The binder covered a patch on coproheme decarboxylase from Micrococcales where a helix, neighboring strands and a proline-containing loop meet, mixing nonpolar surface with charged side chains.

Target sequence: MLGAHYALFVVYKNCESGVNAGSVAGPLGDYFSSSAVVLRGVYDPSAMSADANLMLWLHSESAVDLQKAFRYLGKVFCNMRVLWSAMGVHRDAEFNKSHVPAFISGEPPKDWLTIYPFVRTPEWYLIPDEERKDMLAEHGDRARAFMSVKPNTLAAFSLGNYEWLLPMESDSLIDLVDLMRALRYTRARRYVLLETPFYTGRRIGIADVQEVLST

Starting nanobody (VHH): QVQLQESGGGLVQAGGSLRLSCTTSGRLFANLDMSWFRQAPGEEREFVGAIRRGGGSKYYADSVKGRFTISRDNAKNTFYLQMNSLKTEDTAVYYCAAAGFEVGFRPSEFLYWGQGTQVTVSS

Modelled complex:
Amino acid sequence: MLGAHYALFVVYKNCESGVNAGSVAGPLGDYFSSSAVVLRGVYDPSAMSADANLMLWLHSESAVDLQKAFRYLGKVFCNMRVLWSAMGVHRDAEFNKSHVPAFISGEPPKDWLTIYPFVRTPEWYLIPDEERKDMLAEHGDRARAFMSVKPNTLAAFSLGNYEWLLPMESDSLIDLVDLMRALRYTRARRYVLLETPFYTGRRIGIADVQEVLST
Amino acid sequence: QVQLQESGGGLVQAGGSLRLSCTTSGRLFANLDMSWFRQAPGEEREFVGAIRRGGGSKYYADSVKGRFTISRDNAKNTFYLQMNSLKTEDTAVYYCAAAGFEVGFRPSEFLYWGQGTQVTVSS
Repeated sequence: MLGAHYALFVVYKNCESGVNAGSVAGPLGDYFSSSAVVLRGVYDPSAMSADANLMLWLHSESAVDLQKAFRYLGKVFCNMRVLWSAMGVHRDAEFNKSHVPAFISGEPPKDWLTIYPFVRTPEWYLIPDEERKDMLAEHGDRARAFMSVKPNTLAAFSLGNYEWLLPMESDSLIDLVDLMRALRYTRARRYVLLETPFYTGRRIGIADVQEVLST
Repeated sequence: QVQLQESGGGLVQAGGSLRLSCTTSGRLFANLDMSWFRQAPGEEREFVGAIRRGGGSKYYADSVKGRFTISRDNAKNTFYLQMNSLKTEDTAVYYCAAAGFEVGFRPSEFLYWGQGTQVTVSS
């Protein structure tokens, strides 16, 4: 049976001014040290979206374990509200070396994350395979100039209201911006029905969460 | 809680070899991202090498590639740093560091640290 790799993205909003910044690093460190769920990153989205105060990226081969981790995180961040969350999946059968998501291959996390969902128009799935392949090739060619950006495309069908999730990470924030602008000029864009919300955040250490939330 | 203890440091002549060990305590040894750092007097901690959880990828600083090897022994809950072809500039206190979550290569990302073991390379 082919393996499945789930990822969960959670964006929080403060319900009150500042979180009691007693150390979350201890409890989070202890939890993830004894769990099969992997925390890839904690992100500071300050000033990128008015409502977003913290972002997390988790992954596991078990969706149930991600649900358990999500409930545990709700206790740790009890003074915050979930502003947005989404789960996606990557299947090993779709795996080849040029398309391995970085979080699956074990590459170190990058300094910046942009996560957004998208939904295609119905026509995208119904056009001839050659036409779709040609438009994806154009899209890939435009993206080639931005090799610092690591996309981690995930399927989301049936997991919520989205078809795809696009966690993109880079050590260069400007490369994330320039890539998104460049991709506006591809034929595949005509077949996008929805691609919001966008959340962008700077990866921080767990020990830094207190400072980020206190201001 | 994860506790780390280094051992195997000492004095060695240039060109020699030394093997450091980092014994871990705690649950799910395979869940640890593990790194070796070193610190010479008056300098900041420097990344040496890392091994990803689950027997995963290994990464090395350019200054040690080809000479140092990181490995793990799951039966002993132990991480190793094999140091060959040692140079005087390898003289430092060596630290093992770990996290139960994914980390990059900066010291500030690691939650758990050993106390360090001295390696001295004489000419």

All structures and binding effects described here were computed, and none was measured in a laboratory. Each step altered the working design, the best so far, and residues are numbered sequentially along each chain.

Step 1 made G54I/F101W. In the binder's CDR2 loop, G54 had no steady contact, while F101 in CDR3 rested against target G29, L39 and I206. With these changes, predicted binding went up, and both were kept. I54 reached target V38 and G106, and W101 added target L28 to the old contacts. Burying more nonpolar surface probably outweighed the loss of binder R53's packing and Y59's hydrogen bond.

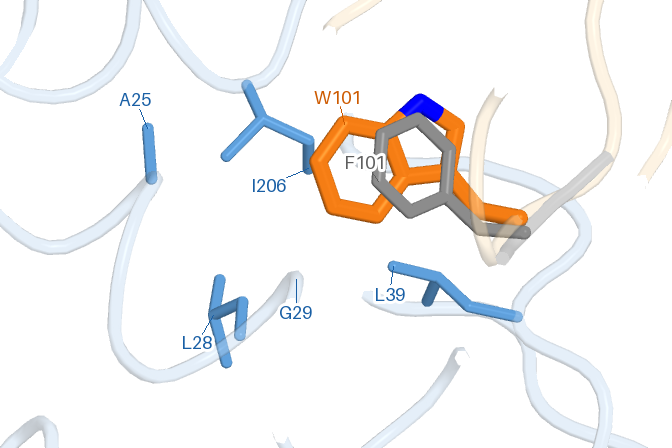
F101W, with the old side chain gray, the new one orange, and target residues including L28, L39 and I206 blue. In every panel, a dashed line is a polar contact in that particular model; a bond that most other predictions lack is treated as absent in the text.

Step 2 made G100S/W101F/E102A in CDR3. G100 grazed target F32 and S33, and W101 sat against target L28, G29, L39 and I206. E102 formed a salt bridge with target R40 and hydrogen bonds with L39, H59 and R203. Modelled engagement waned, and the variant was dropped. S100 gained a hydrogen bond to target G29, but F101 lost target L28, and A102 kept only the L39 backbone bond among its polar contacts. Losing the glutamate's network was the likeliest cost.

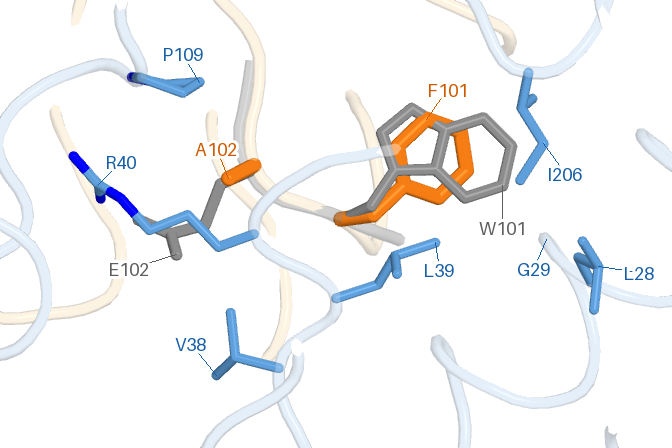
E102A and W101F beside target L28, L39, R40 and I206.

Step 3 made R53L/E102K/Y112L. Besides E102, this involved R53, which skimmed target F32 and S35 through V38, and Y112 in CDR3, which brushed target G29, D30 and S33. The combination was predicted to disfavor binding strongly and was discarded. No reliable pose emerged, though lysine would plausibly repel target R40.

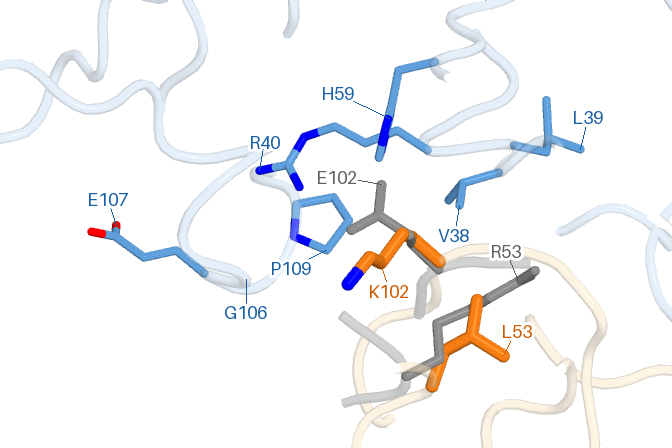
E102K and R53L near target V38, R40 and H59.

Step 4 made G104K/E109I/Y112D in CDR3. G104 lay lightly against target P109 and R203, E109 formed a salt bridge with R203, and Y112 bordered the helix. Judged against the working design, computed binding was greatly diminished, and the changes were rejected. The binder could not be placed confidently. Removing an acid and adding a base near target R203 may have turned attraction into repulsion.

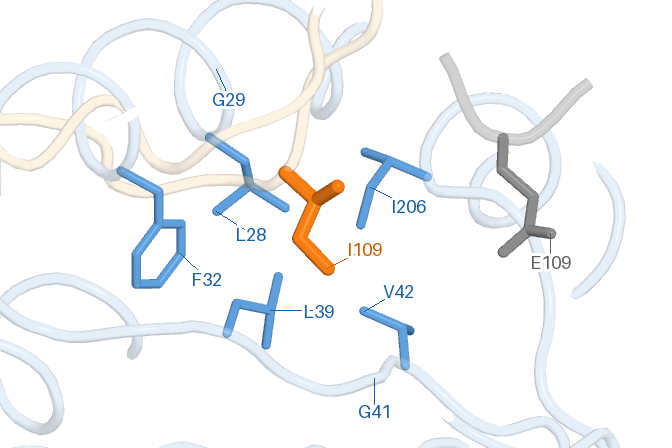
E109I, laid onto the earlier pose, with target L28, F32, L39 and I206.

Step 5 made L28G/S57R/E109L. Binder L28 in CDR1 grazed target S33 and S34, S57 in CDR2 grazed target S105, and E109 paired with target R203. The set was predicted to reduce affinity and was left behind. R57 hydrogen-bonded to the S105 backbone and L109 lay against target R203 and I204, while binder R52 lost its packing on target P108. The new contacts apparently could not replace the salt bridge.

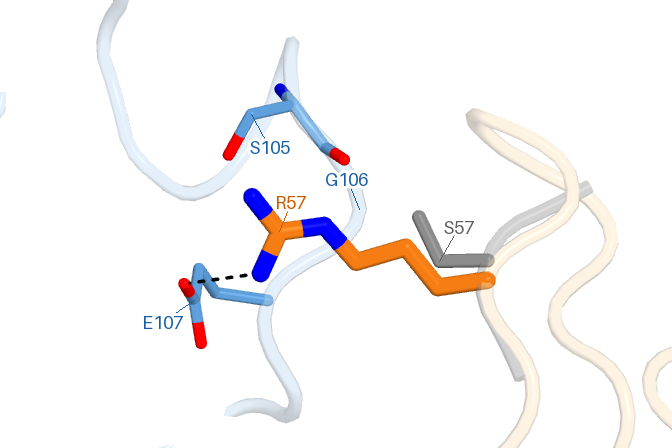
S57R beside target S105, G106 and E107.

Step 6 made R52I/G100K/G104Q. R52 in CDR2 leaned on target P108, while the glycines made only glancing contacts. Predicted binding went down sharply, so the working design stood. I52 merely brushed target G106, although K100 met target F32 and S33, and Q104 hydrogen-bonded to target P109, D111 and R203. These contacts did not readily explain so large a loss.

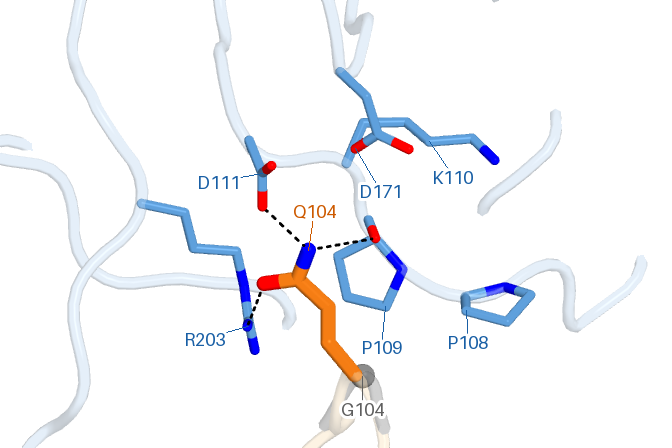
G104Q among target P109, K110, D111 and R203.

Step 7 made N31V/R52E/R53T. N31 in CDR1 hydrogen-bonded to the backbone of target S33 and S35, R52 met target P108, and R53 skimmed the stretch around target V38. Computed engagement weakened greatly, and nothing was kept. The pose was uncertain, but valine's side chain cannot form asparagine's hydrogen bonds, which may have contributed.

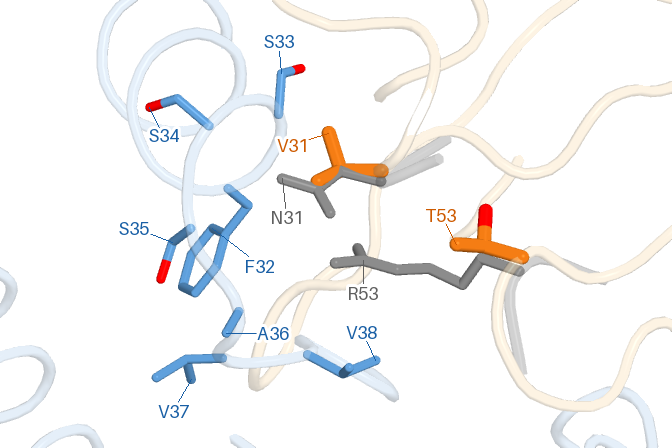
N31V and R53T, laid onto the earlier pose, with target F32 through V38.

Step 8 made S57T/Y59K in CDR2, where S57 grazed target S105 and Y59 rested on target P108. The pair had a roughly neutral influence on predicted binding and was not adopted. T57 lightly touched target S105 and G106, and K59 scarcely reached P108, suggesting that the aromatic contact was dispensable.

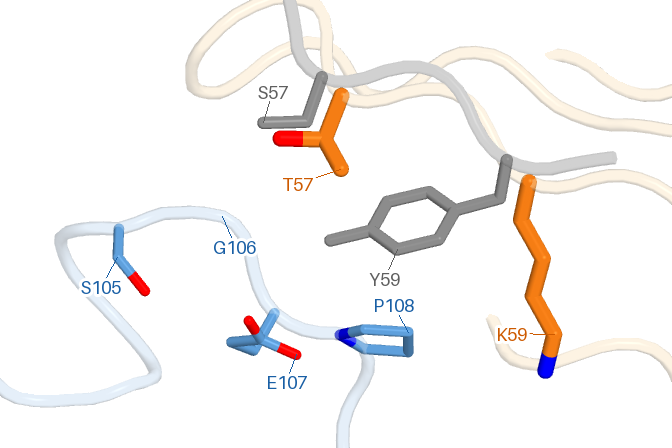
Y59K and S57T along target S105 through P108.

Step 9 made G100L/E102I. G100 lay close to target F32 and S33, and E102 held its network around target R40. Relative to the working design, expected binding was far poorer, and the pair was dropped. No dependable pose was found. Isoleucine could not supply the salt bridge, and leucine may have crowded the helix.

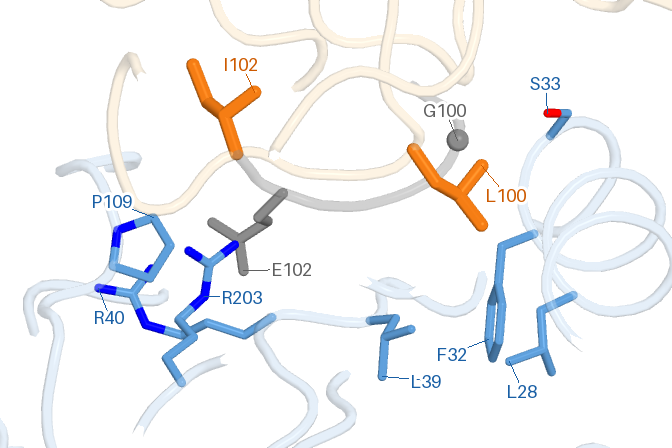
E102I and G100L, laid onto the earlier pose, with target F32, S33 and R40.

Step 10 made R106E/Y112E in CDR3. R106 formed a salt bridge with target D111 while lying near the like-charged R203, and Y112 brushed the helix around target D30. The changes were computed to be affinity-reducing and were set aside. Neither glutamate found a steady partner, and binder W101 lost target L28. Repulsion from the target's two aspartates was a plausible cause.

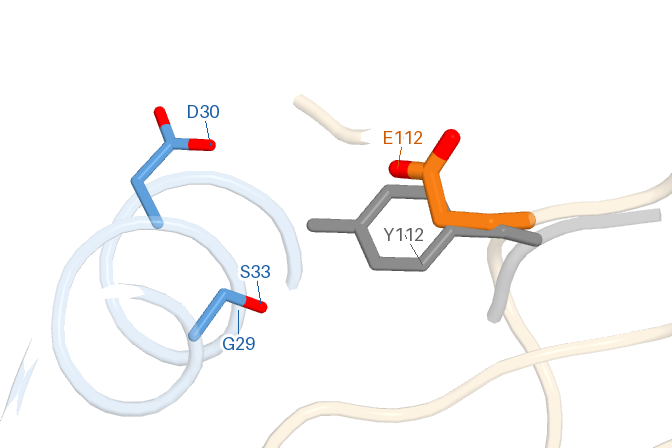
Y112E near target G29, D30 and S33.

Step 11 made R52M/E109A, replacing the residues that leaned on target P108 and paired with target R203. Predicted binding fell steeply, and neither change was retained. The model offered no trustworthy placement, but the result again fitted a role for the salt bridge to R203.

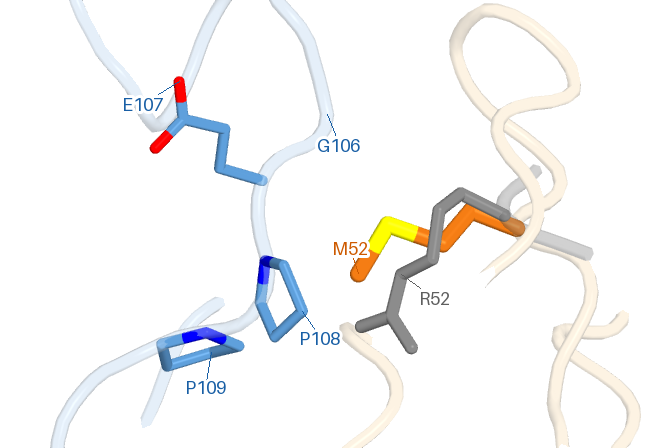
R52M beside target G106 through P109.

Step 12 made L111V/Y112R in CDR3. L111 grazed target A25 and G29, and Y112 grazed target G29, D30 and S33. Modelled engagement declined, leaving the working design in place. R112 gained a salt bridge with D30, but W101 lost target L28 and E102 lost its hydrogen bond to target R203. The new charge pair may have come at the expense of the central fit.

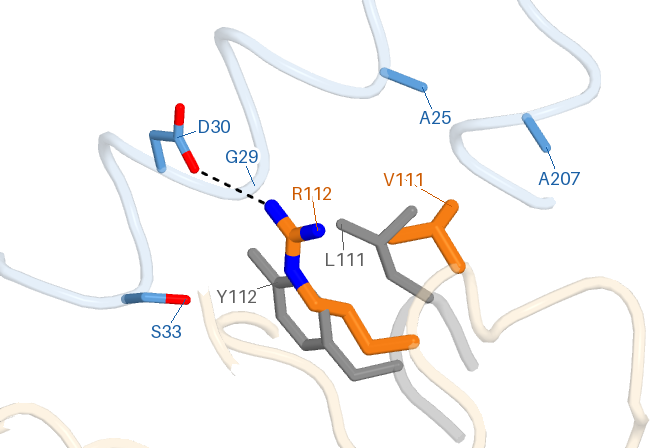
Y112R and L111V near target A25, D30 and A207.

Step 13 made L28A/G100S. Binder L28 lightly touched target S33 and S34, as G100 did target F32 and S33. The pair was predicted to favor binding and was carried forward. A28 settled against S33, while S100 packed against F32 and S33 and hydrogen-bonded to the backbone of target G29. Binder N31 added a bond to the F32 backbone. Small side chains seemed to suit this helix, suggesting that the loss in step 2 came from serine's companion changes.

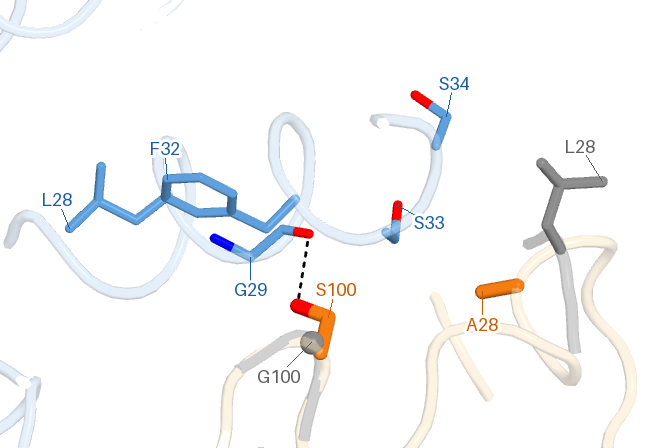
G100S and L28A against target G29, F32 and S33.

Step 14 made S57N/K58T/V103T. S57 grazed target S105, its neighbor K58 had no steady contact, and V103 in CDR3 skimmed target P108, P109 and R203. Compared with the working design, predicted binding improved, and all three were kept. N57 hydrogen-bonded to the S105 backbone, while the threonines added no contacts. Binder L111 settled onto target A25, and R52 left P108. The new bond may have helped, although R57 had made one too in the unsuccessful step 5.

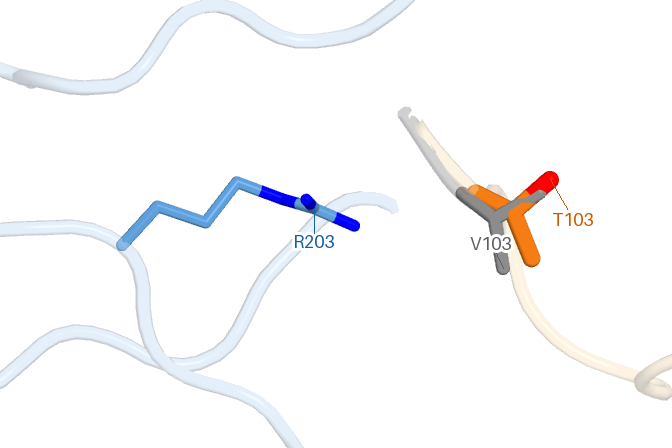
V103T beside target R203.

Step 15 made R52Y/Y112N. R52 now hydrogen-bonded to the backbone of target G106, near the like-charged R40, and Y112 brushed target G29 and D30. The prediction was a large loss of affinity, so the pair was rejected. Neither new residue held a steady contact, the pose shifted, and binder N31 lost its backbone bonds. One or both old residues may have helped orient the binder.

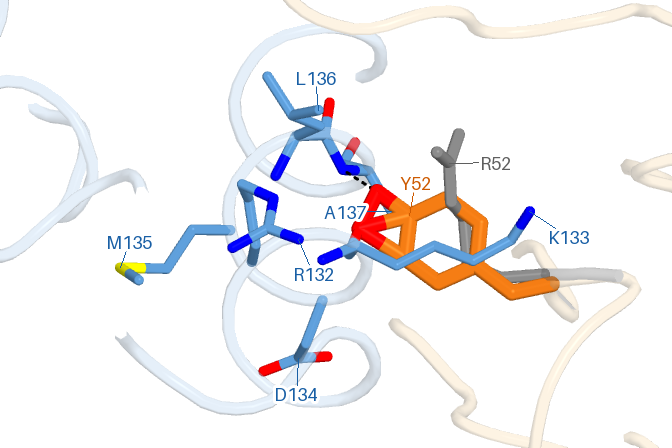
R52Y, with the old binder laid onto the new pose, and target R132 through A137.

Step 16 made T103R/L111I. T103 skimmed target P108, P109 and R203, and L111 rested on target A25. With these changes, computed binding dropped heavily, and they were discarded. No convincing pose remained to explain why, though an arginine beside target R203 could have brought crowding and repulsion.

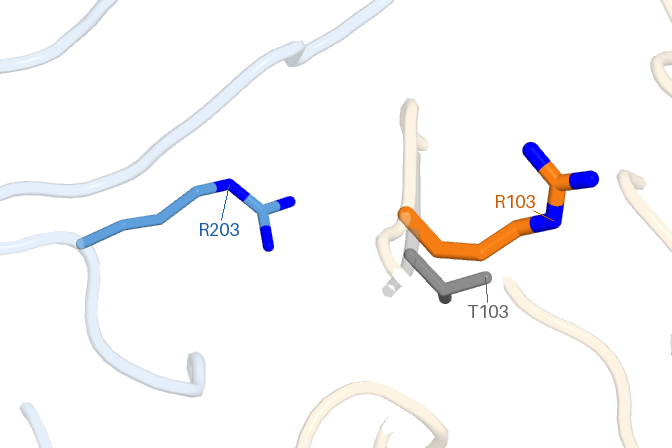
T103R beside target R203.

The best design overall came from step 14. It carried L28A/G54I/S57N/K58T/G100S/F101W/V103T and was predicted to bind far better than the start, with a confidently modelled interface.

Final sequence: QVQLQESGGGLVQAGGSLRLSCTTSGRAFANLDMSWFRQAPGEEREFVGAIRRIGGNTYYADSVKGRFTISRDNAKNTFYLQMNSLKTEDTAVYYCAAASWETGFRPSEFLYWGQGTQVTVSS

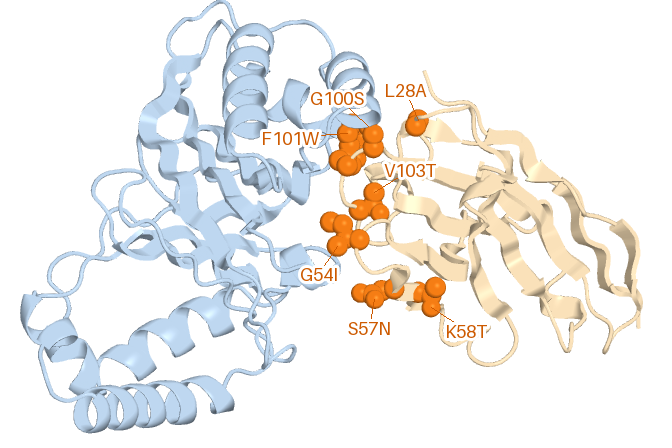
The final complex, with the target pale blue, the binder pale orange, and side chains that differ from the start as orange spheres.

Because every step combined changes, preferences at single positions remained inferences. The predictions favored a CDR3 with a large aromatic at 101 against target L28, L39 and I206, and with matched charges: binder E102 to target R40, E109 to target R203, and R106 to target D111. Along the target helix, they favored small binder residues at 28 and 100, with N31 bonding to the backbone. In CDR2, they favored a nonpolar side chain at 54, a modest polar one at 57, and retaining R52. They disfavored combinations that broke the salt bridges, put bulky residues at 100, added positive charge near target R203, or replaced binder R52 or Y112, however light the tyrosine's contacts appeared.